# Tuning a minibinder against a DUF3168 protein

The target is a DUF3168 domain-containing protein from Hyphomicrobiales.

Target sequence: MPLKLVVDAVEARLADGWAKCPVVGINLTGNTPKDGSPFVQVSYPVANNEQLTVGAPGQNVYRETGAFRILINWRRGKPIGPGLEWADELAALFRGREFGGIQTFAPGSPVIDDRNDEGNYFALSFAVPYQADILG

Starting binder: SIQYTAIASYERVYPDGGEEAWRVVLLFKSSEEPEFDYSPRDEFPTPEQAERQVRRFERLFRQNGFIVLPN

Folding the sequences together gives this model.
């Protein structure tokens, strides 16, 4: 799991900058739309932490580097073009930004996430690399 | 009580004998420990990018109670 500040920063930016469909929070999958309408999720697959300085205990700079993944859950049987447009918009929201105490870099191209191929949703996802510094 | 001070700055370097880069440098001191310095491996192609990283470090230090000295 990433630092809480990373999750907070990403969720706040989505809440402020994305209004085209619901964003379902971590561990809130029961809140998915019942009518099959689109929704977005975020996952945090891996984060690594590195001590950047050698100083007194509790007084070092640590850098978390990692990626979060934006998942766009799209209705099966609908054209994919509008879903790709949403992916472009969400990637732009995070491309090369500084917010909430984190920096984000170049998002990856969207890929199909076939884990949803047996449900009502077709998923597109892309990863956003980030870093965050703390003292600790 | 222990008092911590910090300086964040940047300097021009030529890594591996190649193109000019701008490296962030951190200096830390406590009232009870010897002076120390670190390079956090942040090198940038321009001094403006290095300056932005210096300001991010200064903000981090101030948020954590360090006295940030001019560079």
């Amino acid at each position: 799991m990433p630092l809480k500040l990373v999750v907070d920063a990403v969720e706040a930016r989505l809440a402020d900058g994305w209004a085209k469909c619901p964003v379902v929070g971590i561990n809130l999958t029961g809140n998915t739309p019942k009518d099959g309408s689109p929704f977005v999720q975020v996952s945090y697959p891996v984060a690594n932490n590195e001590q950047l300085t050698v100083g007194a205990p509790g007084q070092n700079v640590y850098r978390e580097t990692g990626a979060f993944r934006i998942l766009i859950n799209w209705r099966r049987g609908k054209p994919i073009g509008p879903g790709l447009e949403w992916a472009d918009e969400l990637a732009a929201l995070f491309r090369g930004r500084e917010f909430g105490g984190i920096q984000t870099f170049a998002p990856g191209s969207p890929v199909i996430d076939d884990r949803n191929d047996e449900g009502n949703y077709f998923a597109l996802s892309f990863a956003v690399p980030y870093q965050a510094d703390i003292l600790g | 009580s222990i008092q911590y001070t910090a300086i964040a700055s940047y300097e021009r370097v030529y890594p591996d004998g190649g193109e000019e880069a701008w490296r962030v440098v951190l200096l830390f001191k406590s009232s009870e420990e010897p002076e120390f310095d670190y390079s956090p491996r942040d090198e940038f192609p321009t001094p403006e990018q290095a300056e932005r990283q210096v300001r991010r470090f200064e903000r981090l230090f101030r948020q954590n109670g360090f006295i940030v000295l001019p560079n």

Every structure and outcome here is computed rather than measured.

## The binder's loop and strands

The first step is F66→W, at a binder loop residue that rests against the target's Q59 and L135. What happens to predicted binding is that it stays about level. Tryptophan touches the same pair, suggesting that either ring can cover this patch. The starting design remains the template, the best design so far and the base for the next mutation.

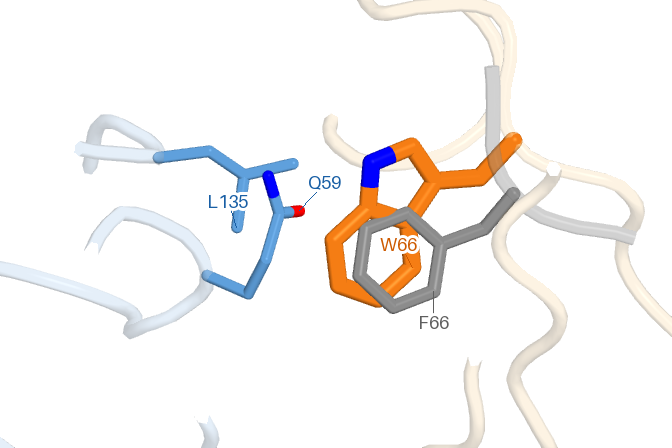
F66→W beside target Q59 and L135, with the old side chain in gray, the new one in orange and target residues in blue. Throughout, dashed lines are the polar contacts of just the one model drawn; a bond that most other predictions lack is treated as absent in the text.

Y38, on the binder's third strand, only grazes target T53 and V54. When you put Y38→N into the binder, predicted affinity roughly holds. Asparagine makes no lasting contact, while binder R41 gains a hydrogen bond to the backbone of target L52. The ring seems dispensable, but the template stays.

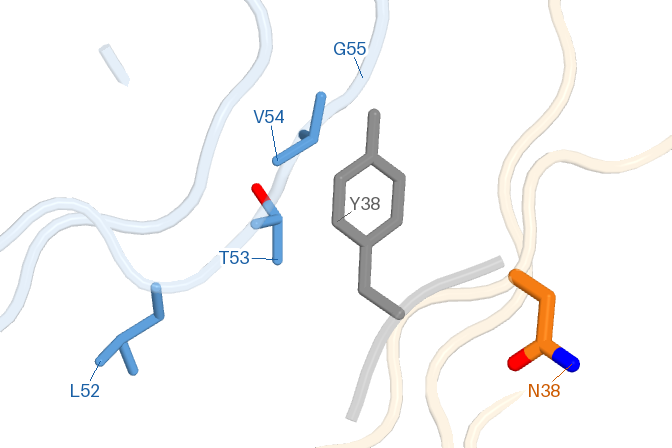
Y38→N near target L52, T53, V54 and G55.

Next door, the binder is changed by S39→N, replacing a serine that brushes target L52. What follows for modelled binding is little net effect. Asparagine lies against target T53 and hydrogen bonds to the V54 backbone, yet these contacts bring no clear benefit, and the mutation is set aside.

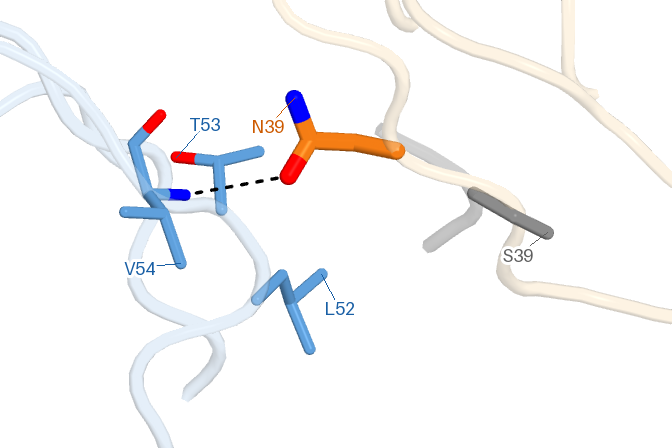
S39→N alongside target L52, T53 and V54.

Y38→F removes the hydroxyl from the tyrosine that skims target T53 and V54. If it is applied, binding is expected to go down. The variant cannot be placed reliably on the target. Since asparagine is tolerated here, the contacts do not explain the drop.

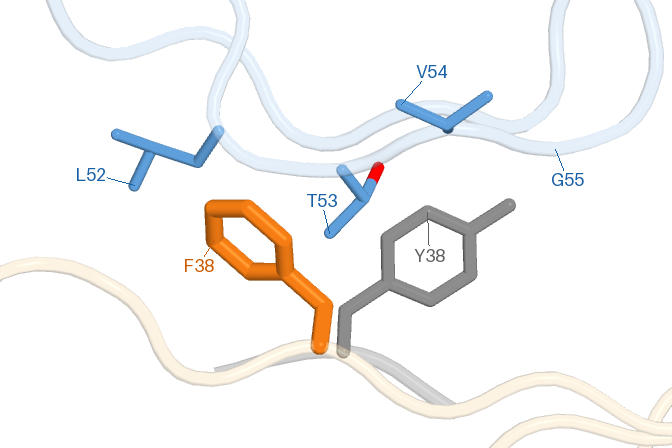
Y38→F with target residues L52 through G55.

F28→M changes a second-strand residue that leans on target T53. In silico, this variant's affinity improves, and it becomes the template. Methionine keeps the contact, binder L26 now reaches T53 too, and binder S39 hydrogen bonds to the backbone of target V54. A flexible chain may let the sheet settle closer to this target loop than a rigid ring does.

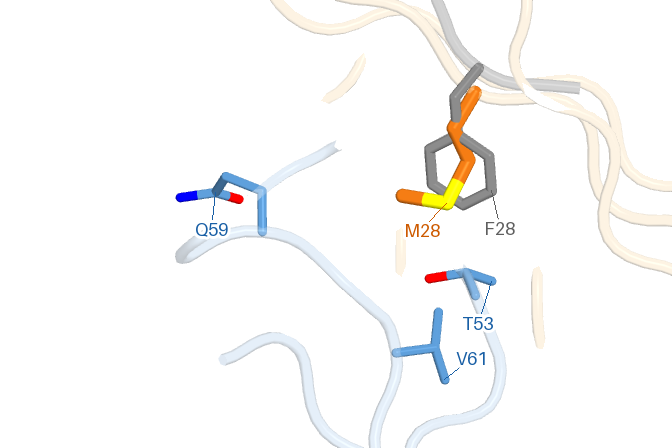
F28→M among target T53, Q59 and V61.

On the binder's first strand, Y4 sits against target Q59. What happens to computed binding with Y4→I is that it goes down. Isoleucine still meets Q59, but binder F66 no longer does, and binder L26 loses target T53. The shorter, branched side chain may shift how its neighbors are seated.

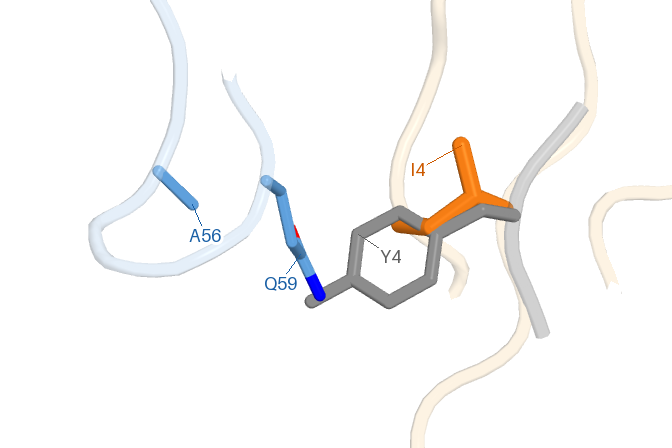
Y4→I next to target A56 and Q59.

## The helix and the salt bridges

R56→M + F61→H alters two residues of the binder's helix. R56 lies against target E98 and Q103, with a salt bridge to the first and a hydrogen bond to the second, while F61 covers target V61 and L135. When you put both mutations in, predicted affinity falls sharply, and no dependable binding arrangement emerges. Losing a charge pair or making a hydrophobic contact more polar could each hurt, and this step cannot separate them.

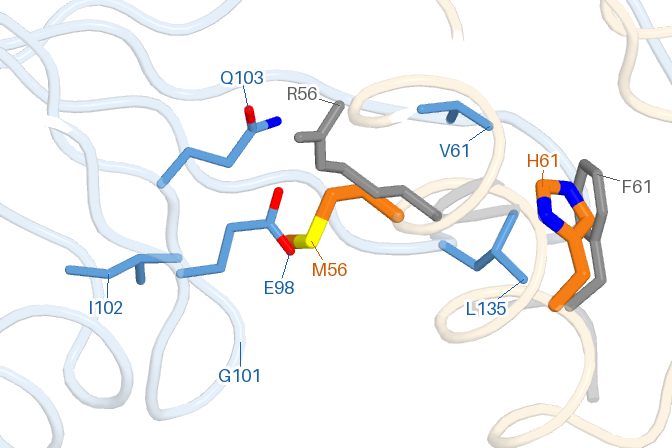
R56→M + F61→H with target V61, E98, Q103 and L135.

The binder's third strand is changed by D42→P, removing an aspartate that forms a salt bridge with target R63. What follows for predicted binding is impairment. Proline hardly reaches R63. Binder R41 gains a backbone hydrogen bond to R63 and binder Y38 meets target T53, but binder L26 and S39 lose their hold on the target loop. Both the lost charge and proline's poor fit in strands may contribute.

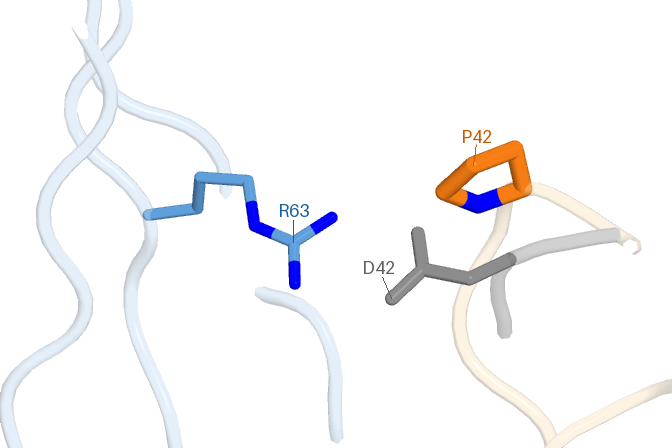
D42→P opposite target R63.

R56→Y replaces the arginine that engages target E98 and Q103. If it is applied, modelled binding goes down. Tyrosine touches both, adds target D133, and hydrogen bonds to the backbones of target G101 and D133. Binder Q53 also bonds to target Q103, while binder L60 loses target I134. The extra hydrogen bonds apparently cannot make up for the salt bridge and the lost packing.

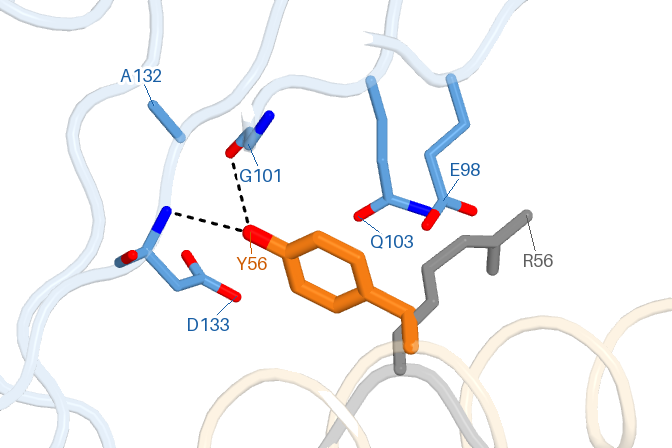
R56→Y amid target E98, G101, Q103 and D133.

N64→L changes a helix residue in contact with target L135. In silico, affinity declines steeply relative to the template, and the binder's placement becomes uncertain. Leucine against leucine sounds reasonable, and the contacts offer no explanation. Perhaps this site needs asparagine's smaller size or its polarity.

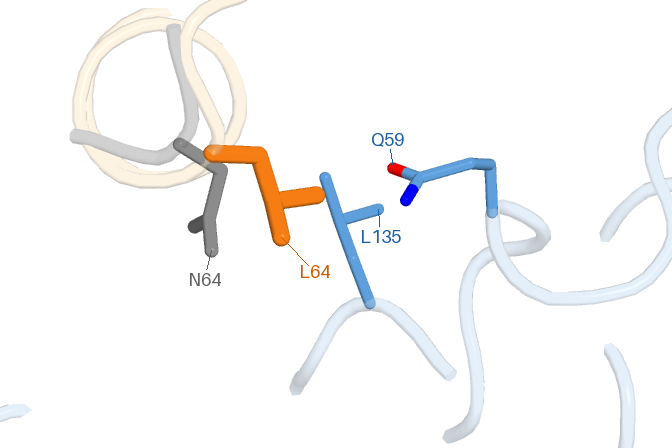
N64→L laid onto the template's pose, near target Q59 and L135.

Binder L60 nestles among target V61, D133, I134 and L135. What happens to predicted binding with L60→A is that it drops a long way, leaving no trustworthy model of the complex. Alanine's single methyl group is probably too small to fill this largely hydrophobic site.

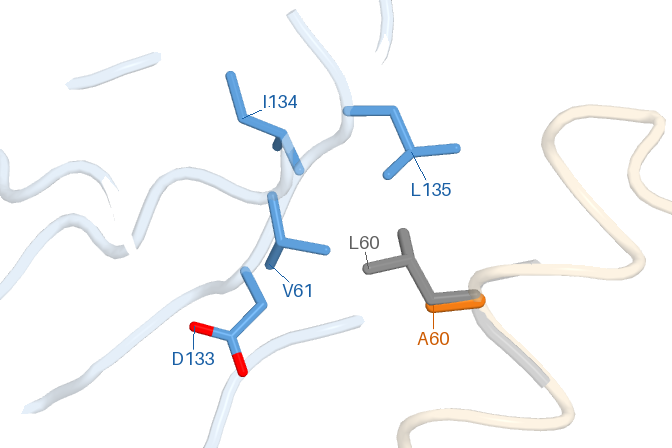
L60→A overlaid on the template's pose, with target V61, D133, I134 and L135.

One helical turn away, binder F57 presses on target L52 and V61. When you put F57→I into the binder, computed affinity falls heavily, and the binder finds no convincing position. Isoleucine is also hydrophobic, so the ring's reach and flat shape are likely what count.

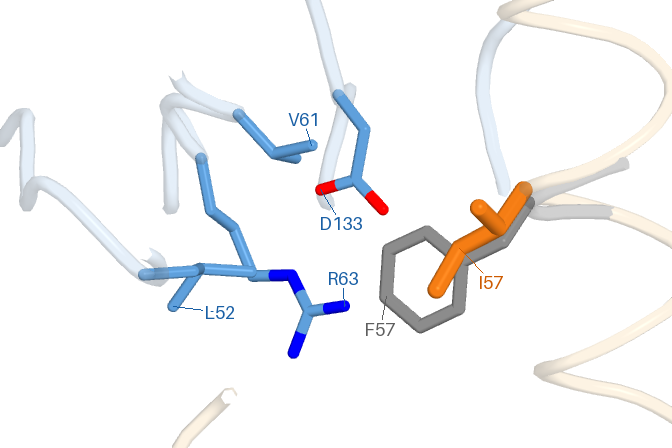
F57→I facing target L52, V61, R63 and D133.

The binder is changed by Y4→T + L60→V, shrinking both the tyrosine on target Q59 and the leucine on target V61 and D133 through L135. What follows for predicted binding is severe impairment, with no reliable placement. Smaller residues have already fared poorly at both positions, so either or both could be responsible.

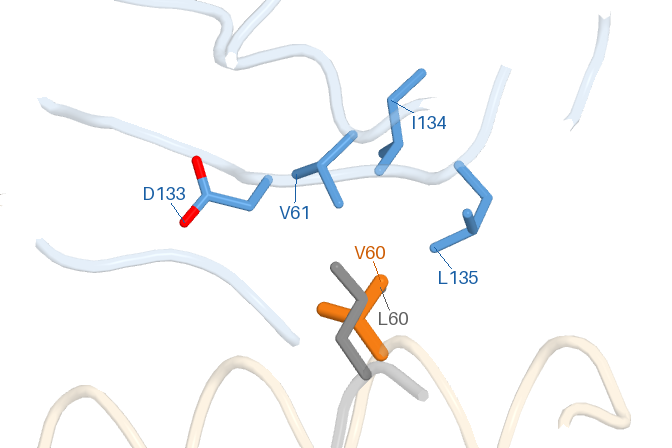
The L60→V mutation beside target V61, D133, I134 and L135.

Q53, also on the binder's helix, lightly touches target R63, Q103, Q131 and D133. If Q53→Y is applied, binding is expected to go down. Tyrosine hydrogen bonds to target Q103 and Q131, so the contacts alone do not account for this. A bulky ring may be awkward in such polar surroundings.

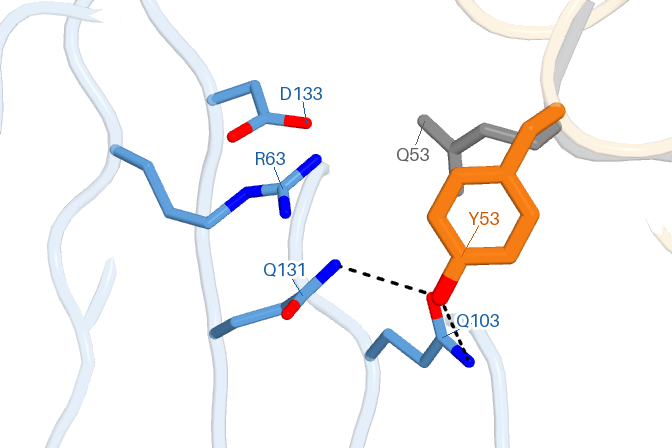
Q53→Y near target R63, Q103, Q131 and D133.

## The third strand and the rim

S39→N + R41→V changes two third-strand residues. In the template, S39 touches target T53 and hydrogen bonds to the V54 backbone, while R41 lies on target L52 and bonds to its backbone. In silico, affinity improves, and the pair joins M28 in the template.

N39 keeps serine's contacts, and V41 rests on L52 without the hydrogen bond. Binder F57 loses target L52, and binder L60 loses target V61. Valine suits both a strand and a leucine neighbor, which may explain the gain. However, S39→N was tried alone only before M28 arrived, so the credit stays with the pair.

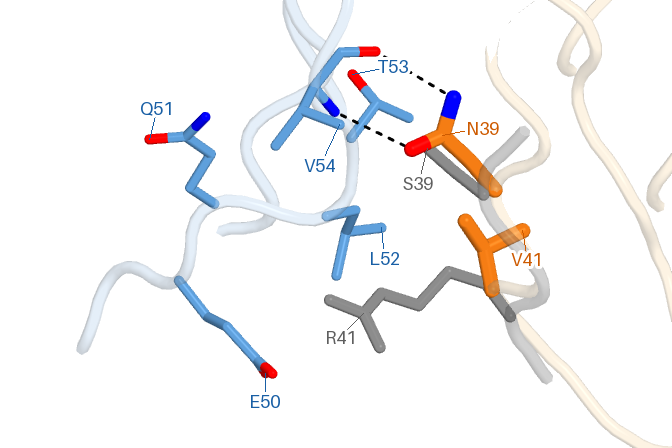
S39→N + R41→V along target residues E50 through V54.

Binder N39 now touches target T53 and bonds to the V54 backbone. What happens to modelled binding with N39→I is that it goes down. Isoleucine retains the T53 contact, but its side chain cannot make the hydrogen bond, which is the likely cost.

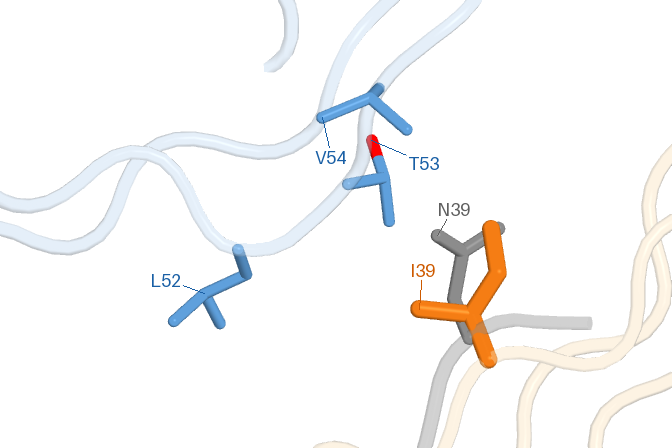
N39→I beside target L52, T53 and V54.

Q53→S shortens the helix glutamine that skims target R63, Q103, Q131 and D133. When you put it into the binder, predicted affinity roughly holds, and the template is unchanged. Serine has no persistent target contact, though binder F57 picks up target D133. The position seems to accept a small polar residue more readily than a large ring.

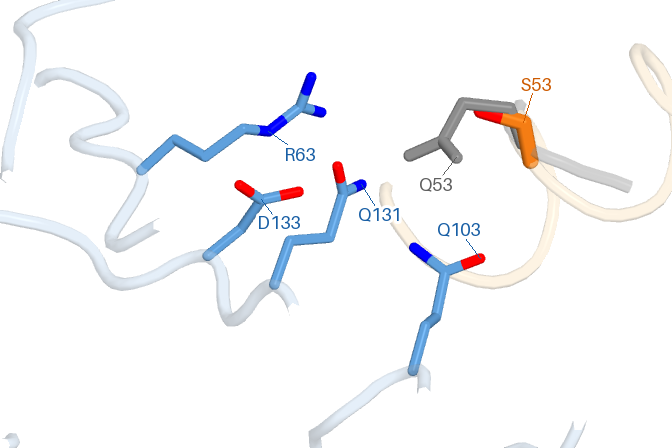
Q53→S with target R63, Q103, Q131 and D133.

The binder is changed by D37→K, at a third-strand aspartate that scarcely reaches target V54 and G55. What follows for computed binding is enhancement, and K37 enters the template. Lysine lies against both residues, and binder M28 gains target V61. No salt bridge appears, so lysine's long hydrocarbon stem may be what helps, although the charge reversal could also matter.

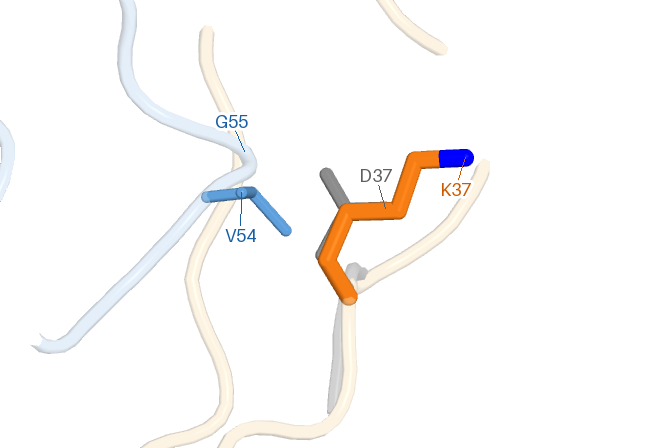
D37→K next to target V54 and G55.

F66→W returns on this template, where the phenylalanine still contacts target Q59 and L135. If it is applied, predicted binding stays about flat, and the mutation is not kept. Tryptophan holds both contacts, but binder Y4 loses target A56 and its hydrogen bond to the P57 backbone, and binder L26 loses target T53. The larger ring again seems tolerated without adding anything.

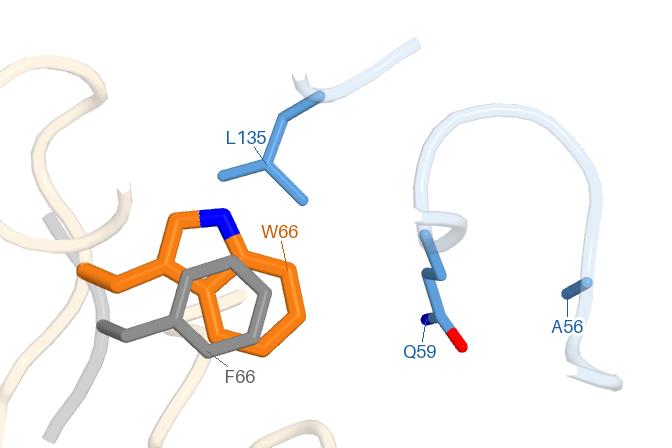
F66→W near target A56, Q59 and L135.

## The whole interface

The best design overall carries F28→M + D37→K + S39→N + R41→V. It is predicted to bind far better than the start, and its interface is modelled with confidence.

Final binder: SIQYTAIASYERVYPDGGEEAWRVVLLMKSSEEPEFKYNPVDEFPTPEQAERQVRRFERLFRQNGFIVLPN

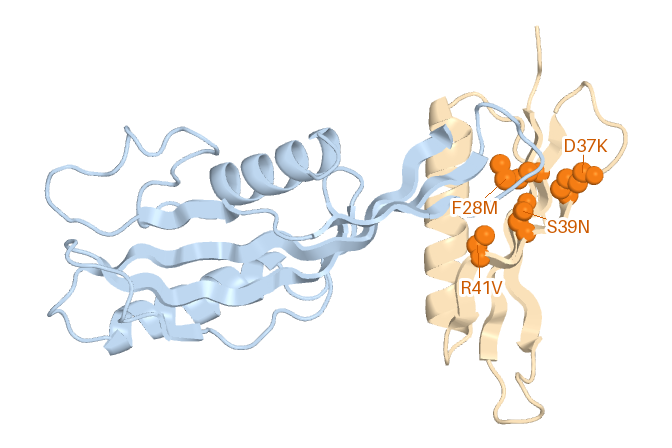
The final complex, with the target in pale blue, the binder in pale orange and the side chains that differ from the start as orange spheres.

Against the target's strands, the predictions favor a helix with full-sized hydrophobic side chains: L60 on target D133 through L135, F61 on target V61 and L135, and a ring at position 57. F61 was only changed in a pair, so its own role is less certain. They also favor keeping binder N64 and the salt bridges from binder R56 and D42 to target E98 and R63, respectively.

Along the target loop from L52 to Q59, the predictions prefer a binder with flexible methionine at 28, long lysine at 37, a hydrogen bond donor at 39 together with valine at 41, and tyrosine at 4. Binder position 66 accepts either phenylalanine or tryptophan.

They disfavor shrinking binder L60 or Y4, replacing F57 with isoleucine or N64 with leucine, and placing proline at 42, phenylalanine at 38 or tyrosine at 53 or 56. Extra hydrogen bonds alone do not guarantee better predicted binding.